Target, a bacterial peptidase M17 leucyl aminopeptidase N-terminal domain-containing protein: MRIKITTESLDTLNREGLVLGFFSDERPPKGYCGFVDWRLNGMISRELAEGRISGQFMEQILIATPPRIGPSKIILWGMGPVIELTYEKLYQTGFNLSQIMDGIGCTDFAFSLPAAGRCHLPVSGMTESMIRGCFDFLSRDIEKWATSSTTILANDSYLEDVLSGLHNFKLTTRDVSIIEIEGRPEEKFL

Starting antibody Fv: VH: QVQLQQPGADLVRPGVSVKLSCKASGYTFTDPMVNWVKQRPGQGLEWIGMIFIENESSRLSQKFKDKATLTVDKSSSTAYMQLSSPTSEDSAVYYCARSTEEYVPRGYWGQGTLVTVSA VL: DIVLTQSPASLTVSLGQRATISCRASKSDHFPHHQYPEWYQQKPGQPPKLLIYRNSKLASGIPARFSGSGSRTDFTLTINPVEADDVATYYCQQNNDNDYTFGGGTKLEIK

Here is the predicted structure of the unmutated complex.
């Protein structure tokens, strides 16, 4: 399994699929989901306000990709209330999003760490939990594991914590996954 | 400057509920998790629970679920903890602590309120 | 719930020497398998003061002679060199999903 980390804007993200967590008590949506909401002229906020979507844990919504968003498939994933976020919910999310992506034939997707940097959980632990969910699903089939690629969306403020979480994950699984940060190869030519 | 203001002491009769305050100054509550911590004289620290100011949702440790209630007043930037049915075991210093601008939980601490439950 | 065991309960060191305080978390039933503890200093009559968060990150205004290290369930606070101002009690804290817990504390004294 190849695990990538990117700080790229969603405008330039070259991935087929994108999974974004959102919360039942964030009105309007924040983070990457807030960015997509802005690109959709507040469509996600309106759907929440009118009760057509809720943000309950495991709610899944496929949405149309707005202009200037790279991925062609966007899935919003309900996480419930922010204070109720747990490592177990992140694990289950990682497991189930991998199952869905496998079912639709998407082997190259990106996901957000829901509420990273603004909730009670350390980003390193959030990363480890969510990636472990992905691993536990994909490792059921060695061929799927070997050909799968996933990208974690991060910003500069918690990028180091994402890396720490991934390294800790590898220590517990004896996994030989390739970890790389997109946009860093240019620095080695200087 | 961020400061958390707590009353220095409160003398409480057994069974009479008490409400402790923690007032923030120096910034808005756009981003606070407020934590409450108990310390009995000569003892260690115990986590009571936390509350998000923005949406007023709270989480209590199992030990304090029937003892403490966490609330906020967003307009005054004040967090509250109410102790129900106090006993001598509730005599302690109670601290509030909140996240920093960089989301470090418990980066800022109040001076604590010494609660004494009379015999 | 996770139990945090600090050792030693009391530590006496000479000024300018290295002090090492250990914190061990009980077996974790939760993901992640690695813990991300915080470390606090508390002087008599004062509130706790954050030193280290997320295992190894130094809090704002804390001198670099404080450092945190460790992995999985075994963590260490190191003070090097120890100065007179470091006389205090030190606590580790685990910030997992459910209950946050503190270690029992380690009292640091100088010869």
């Amino acid at each position: 399994m190849r695990i990538k980390i990117t700080t790229e804007s969603l405008d330039t993200l070259n991935r087929e699929g994108l999974v974004l967590g959102f919360f039942s008590d964030e009105r309007p949506p924040k983070g990457y989901c807030g960015f997509v909401d802005w690109r959709l002229n507040g469509m996600i906020s309106r759907e929440l306000a009118e009760g057509r979507i809720s943000g309950q844990f495991m709610e899944q919504i496929l949405i149309a990709t707005p202009p200037r968003i790279g991925p062609s498939k966007i899935i919003l994933w309900g996480m419930g209330p922010v204070i109720e976020l747990t490592y177990e919910k992140l694990y289950q999310t990682g497991f189930n999003l991998s199952q869905i992506m496998d079912g639709i034939g998407c082997t190259d997707f990106a996901f957000s760490l829901p509420a990273a940097g603004r909730c009670h959980l350390p980003v390193s632990g959030m990363t480890e939990s969510m990636i472990r969910g992905c691993f536990d699903f994909l490792s059921r089939d060695i061929e799927k594991w070997a050909t799968s690629s996933t990208t974690i969306l991060a910003n500069d403020s918690y990028l180091e914590d994402v890396l720490s979480g991934l390294h800790n994950f590898k220590l517990t699984t004896r996994d030989v996954s390739i970890i790389e940060i997109e946009g860093r190869p240019e620095e080695k030519f200087l | 400057q961020v400061q958390l203001q707590q009353p220095g002491a409160d003398l409480v009769r057994p069974g009479v509920s008490v409400k402790l305050s923690c007032k923030a100054s120096g910034y808005t509550f756009t981003d606070p998790m407020v934590n409450w911590v108990k310390q009995r004289p000569g003892q260690g620290l115990e986590w009571i629970g936390m509350i998000f100011i923005e949406n007023e949702s709270s989480r209590l440790s199992q030990k304090f679920k029937d003892k403490a209630t966490l609330t906020v007043d967003k307009s005054s930037s004040t967090a509250y903890m109410q102790l129900s049915s106090p006993t001598s075991e509730d005599s302690a210093v109670y601290y509030c602590a909140r996240s920093t601008e960089e989301y470090v939980p418990r980066g800022y601490w109040g001076q604590g309120t010494l609660v004494t439950v009379s015999a | 719930d996770i139990v945090l065991t600090q050792s030693p309960a009391s530590l006496t060191v000479s000024l300018g020497q290295r002090a090492t305080i250990s914190c061990r978390a009980s077996k974790s039933d939760h993901f992640p398998h690695h813990q991300y503890p915080e470390w606090y200093q508390q002087k008599p009559g004062q509130p706790p003061k954050l030193l280290i968060y997320r295992n190894s990150k130094l809090a704002s205004g804390i001198p670099a002679r404080f450092s945190g290290s460790g992995s999985r369930t075994d963590f260490t606070l190191t003070i090097n060199p120890v100065e007179a101002d470091d006389v205090a009690t030190y606590y580790c804290q685990q910030n997992n999903d459910n209950d946050y817990t503190f270690g029992g504390g380690t009292k640091l004294e100088i010869k």

The site comprised target loops around Asp25 and Gly117 to Pro122, and helical residues including Ile83, Tyr87, Glu128 and Asp161. Binder residues are marked HC (heavy chain) or LC (light chain) and numbered sequentially along each; unmarked residues are the target's. All structures and binding effects were computed, not measured.

Trial 1 changed HC Ser57, which grazed Asp25 and Ile83, to Trp; HC Tyr103, against Gly117 and Arg118, to Glu; and LC Pro32, against Tyr87, Gly125 and Glu128, to Asn. Predicted binding dropped sharply. No reliable pose emerged to show why.

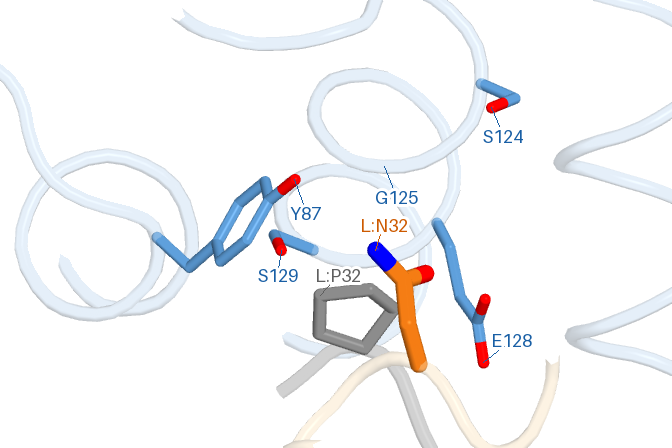
LC Pro32 to Asn near Tyr87 and Glu128, with the old side chain gray, the new orange and the target blue. Only one of the repeated predictions is pictured each time, with dashes for its possible hydrogen bonds; a bond that most other predictions lack is treated as absent in the text.

Trial 2 changed HC Arg59, against Ile83, to Phe; LC Pro32 to Ile; and LC Tyr36 to Ala. That tyrosine lay on Pro122, Ser124 and Gly125 and hydrogen-bonded to Glu128, Asn168 and the Ser124 backbone. The variant scored far below the working design, with its placement unresolved. Removing the ring may have left a gap.

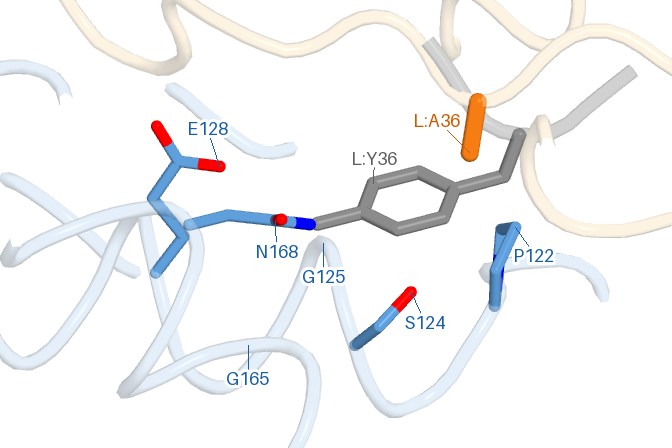
LC Tyr36 to Ala near Pro122, Ser124 and Gly125.

Trial 3 combined HC Ser57 to Arg, HC Tyr103 to Trp, LC Tyr36 to Phe and LC Asp97 to Tyr. The aspartate had contacted Thr86 and hydrogen-bonded to the Tyr87 backbone. Modelled affinity appeared much lower, and no dependable complex was available to explain it.

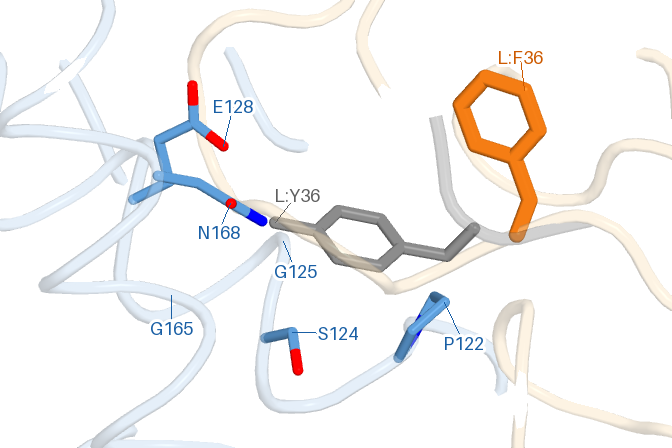
LC Tyr36 to Phe near Glu128 and Asn168, overlaid on the earlier pose.

Trial 4 changed HC Asn55, hydrogen-bonded to Asp25, to Asp; LC Phe31, against Tyr91 and Arg132, to Ile; HC Tyr103 to Ser; and LC Tyr36 to Val. Binding fell steeply in the model, and the pose was uncertain. Repulsion from Asp25 and the loss of aromatic surface were possible causes.

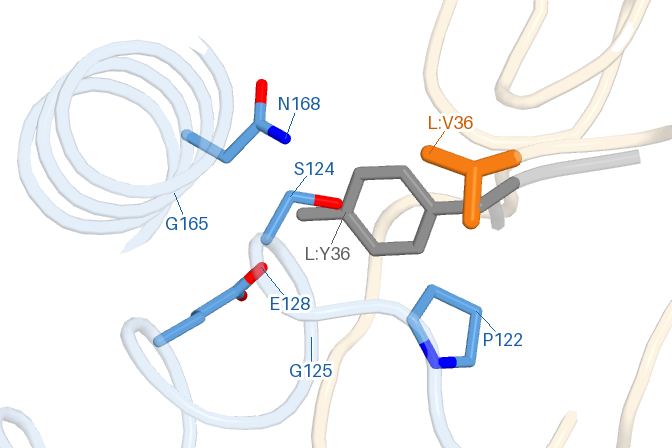
LC Tyr36 to Val near Pro122 and Gly125.

Trial 5 combined LC Pro32 to Lys, LC Tyr36 to Ser and LC His33 to Tyr; the histidine had only brushed Glu128 and Arg132. The prediction placed it far below the working design, without a settled pose. The small serine may have left the surface around Gly125 uncovered.

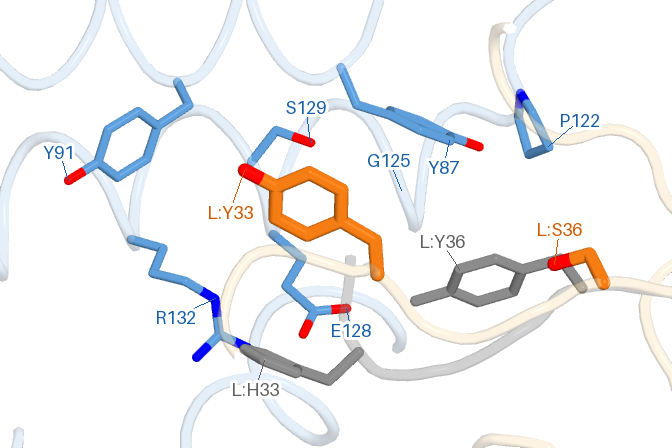
LC Tyr36 to Ser and LC His33 to Tyr near Gly125, Glu128 and Arg132.

Trial 6 changed LC Asn96, which had no lasting target contact, to Trp. Predicted affinity was lower. The indole packed against Tyr87, but LC Tyr36 lost its packing on Pro122, Ser124 and Gly125, suggesting that the added bulk disturbed a neighboring contact.

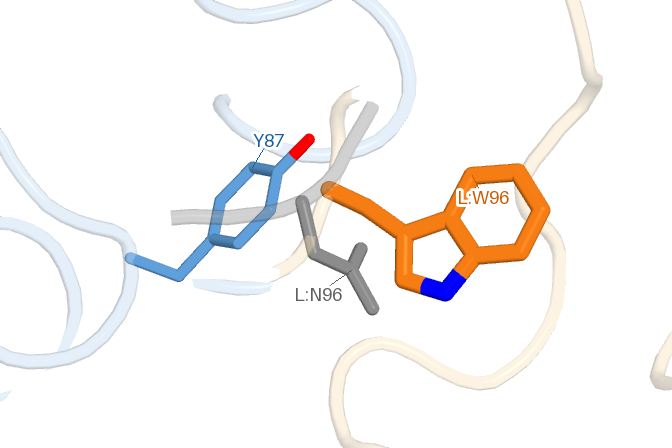
LC Asn96 to Trp beside Tyr87.

Trial 7 combined HC Ser57 to Trp, HC Arg59 to His, HC Tyr103 to Glu and LC Arg54 to Asn. The LC arginine had formed a salt bridge with Asp161. Computed binding dropped sharply, and no credible pose was found. Losing that charge pair may have contributed.

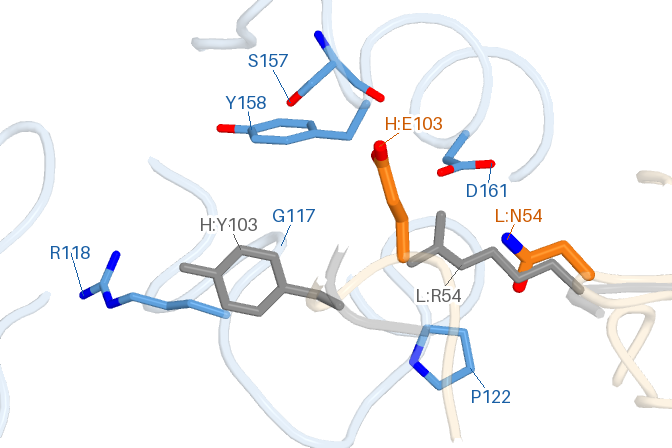
HC Tyr103 to Glu and LC Arg54 to Asn near Arg118 and Asp161, overlaid on the earlier pose.

Trial 8 changed HC Ser58, at the fringe of Ile83, to Gly; HC Tyr103 to Phe; and LC Asp97 to Ser. The model ranked this far below the working design. With the pose undetermined, the cause remained open.

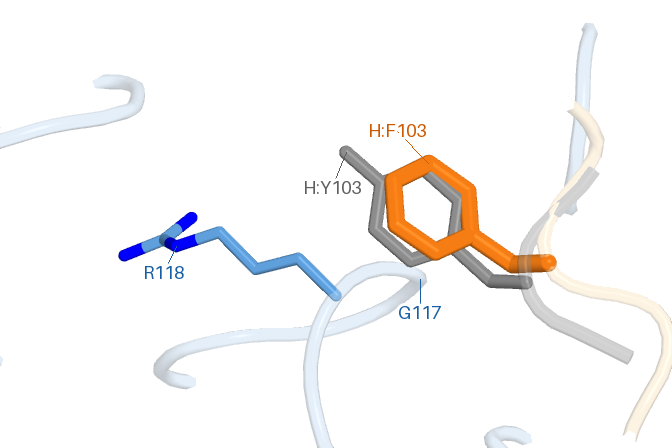
HC Tyr103 to Phe near Gly117 and Arg118, overlaid on the earlier pose.

Trial 9 changed the noncontacting LC Asn96 to Thr. Predicted affinity was higher, and this became the working design. The threonine only grazed Tyr87, while LC Asn95 gained packing on Pro122 and LC Tyr100 lost its hydrogen bond to the His120 backbone. A compact, branched residue may have settled the loop where tryptophan crowded it.

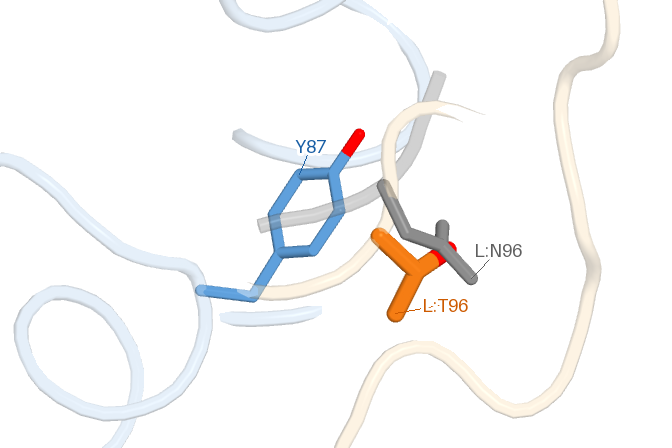
LC Asn96 to Thr beside Tyr87.

Trial 10 changed HC Met50, against Ile83 and His120, to Tyr; HC Ser58 to Asn; HC Tyr103 to His; and LC Tyr36 to Met. Modelled binding fell steeply, leaving no trustworthy pose. A rigid ring may have fitted poorly where the flexible HC methionine had lain, but no edit was isolated.

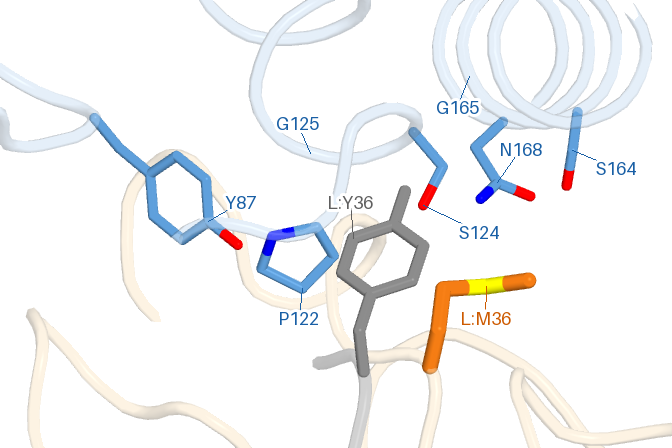
LC Tyr36 to Met near Pro122, Gly125 and Asn168.

Trial 11 changed only HC Tyr103, on Gly117 and Arg118, to Trp. The prediction was about level with the working design, which was retained. The larger ring also reached Cys119, which HC Met33 ceased to pack against, while LC Asp97 and LC Tyr100 gained packing on Tyr87 and His120. These shifts apparently balanced out.

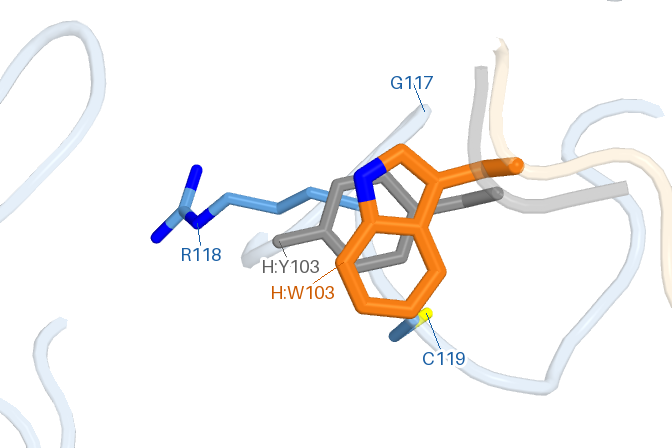
HC Tyr103 to Trp beside Gly117, Arg118 and Cys119.

Trial 12 changed LC Asn95, now against Pro122, to His. Expected affinity was much lower. The histidine only skimmed Tyr87 and His120 to Pro122, although LC Phe31 gained Ser129 and LC Tyr100 regained its His120 hydrogen bond. The ring may have fitted badly, but the contacts did not explain so large a loss.

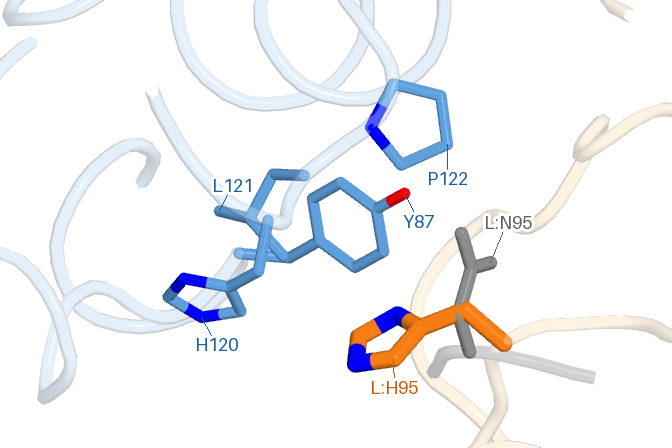
LC Asn95 to His near Tyr87, His120 and Pro122.

Trial 13 combined LC Phe31 to Tyr, LC Pro32 to Ile and LC Tyr36 to Phe, at positions facing Tyr91 and Arg132, Tyr87 and Glu128, and Pro122 to Gly125, respectively. Predicted binding rose, and all three were carried forward. LC Tyr31 packed on Tyr87, Glu88 and Tyr91, and LC Ile32 added Ser129 to the proline's contacts. LC Phe36 held no consistent contact here, and LC Asn95 left Pro122. Better packing around Tyr87 may have outweighed the lost hydroxyl bonds. The isoleucine and phenylalanine were evidently tolerable, despite their presence in trials 2 and 3.

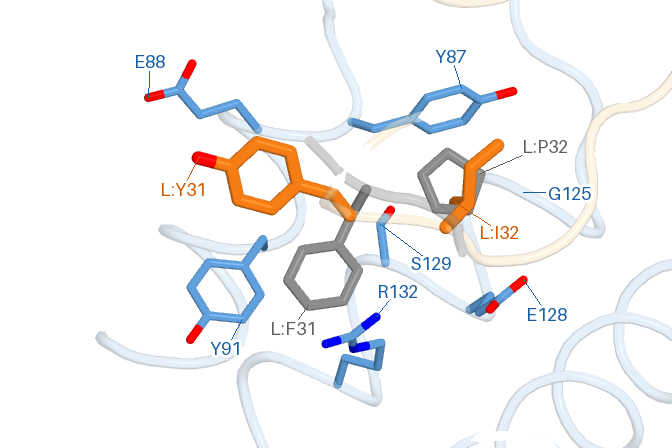
LC Phe31 to Tyr and LC Pro32 to Ile near Tyr87, Glu88 and Tyr91.

Trial 14 changed HC Asn55, hydrogen-bonded to Asp25, to Leu; HC Ser58, grazing Ile83, to Ala; the noncontacting LC Asp29 to Asn; and LC His33, by then hydrogen-bonded to Glu128, Arg132 and Thr172, to Ser. The model placed the variant above the working design, which it replaced. HC Leu55 packed on Asp25, Glu26 and Val82, while HC Ala58 and LC Asn29 lightly touched Ile83 and Tyr87, respectively. LC Ser33 kept the Glu128 bonds and Thr172 packing, but HC Glu54 lost its salt bridge to Lys30. The leucine's broader packing may have helped, though it was not tested alone.

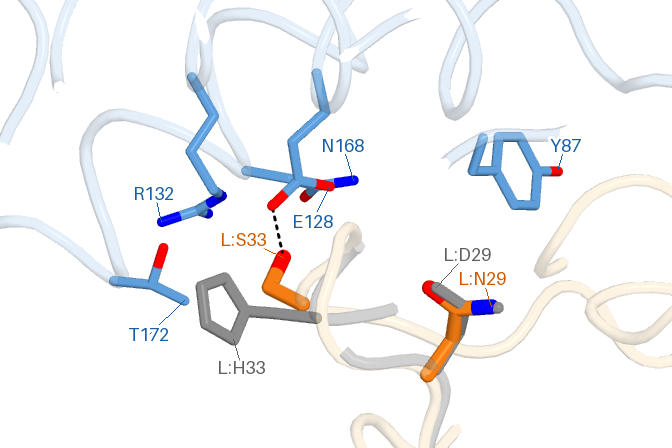
LC His33 to Ser and LC Asp29 to Asn near Glu128, Thr172 and Tyr87.

Trial 15 combined HC Thr30 to Asp, HC Pro32 to Ala and HC Glu101 to Leu, all at positions without stable target contacts. Predicted affinity stayed about where it was, and the edits were not kept. Only the leucine engaged the target, at Arg118. The Lys30 salt bridge returned, but packing was lost between HC Tyr103 and Arg118, HC Phe52 and Ile83, and LC Phe36 and Pro122, probably offsetting the gains.

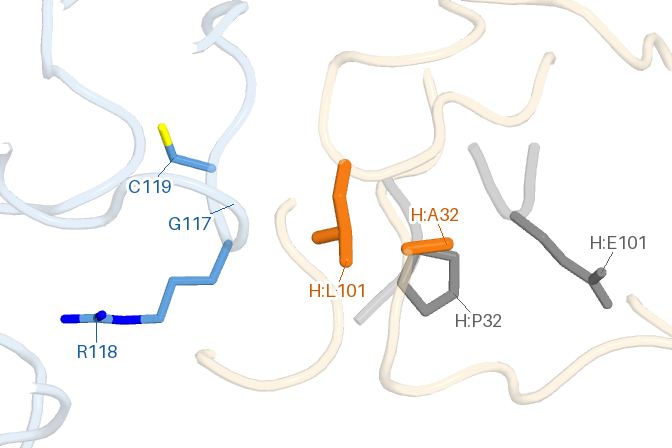
HC Glu101 to Leu and HC Pro32 to Ala near Arg118 and Cys119, with the old binder overlaid on the new pose.

The best design came from trial 14 and included the edits of trials 9 and 13. It had a confident modelled interface and far better predicted binding than the start.

Final design: VH: QVQLQQPGADLVRPGVSVKLSCKASGYTFTDPMVNWVKQRPGQGLEWIGMIFIELESARLSQKFKDKATLTVDKSSSTAYMQLSSPTSEDSAVYYCARSTEEYVPRGYWGQGTLVTVSA VL: DIVLTQSPASLTVSLGQRATISCRASKSNHYISHQFPEWYQQKPGQPPKLLIYRNSKLASGIPARFSGSGSRTDFTLTINPVEADDVATYYCQQNTDNDYTFGGGTKLEIK

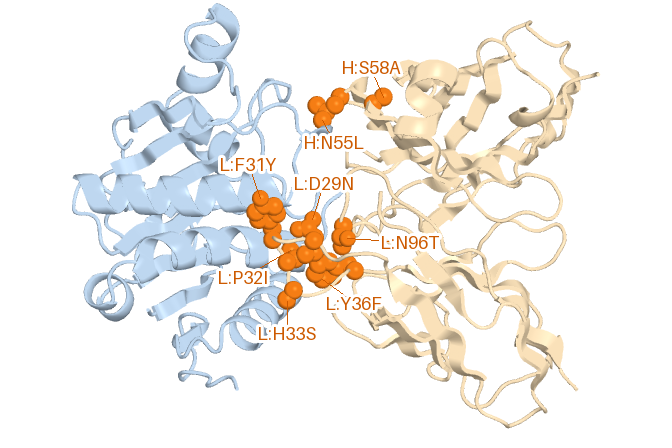
The final complex, with the target pale blue, the binder pale orange and changed side chains as orange spheres.

Overall, the predictions favored an aromatic LC Tyr31 and aliphatic LC Ile32 around Tyr87, with LC Ser33 hydrogen-bonding to Glu128. LC Phe36 lay on Pro122, Ser124 and Gly125 in the final model and appeared not to need a hydroxyl. Positive LC Arg54 and LC Lys57 paired with Asp161. Hydrophobic HC Met33, HC Met50, HC Phe52 and HC Leu55 covered Val82, Ile83, Cys119 and His120, while either Tyr or Trp suited HC position 103 over Gly117 and Arg118.

The predictions favored Thr at LC position 96 and disfavored Trp there and His at LC position 95. Nonaromatic residues at LC position 36 and charged or small ones at HC position 103 also fared badly, although only in combination with other edits.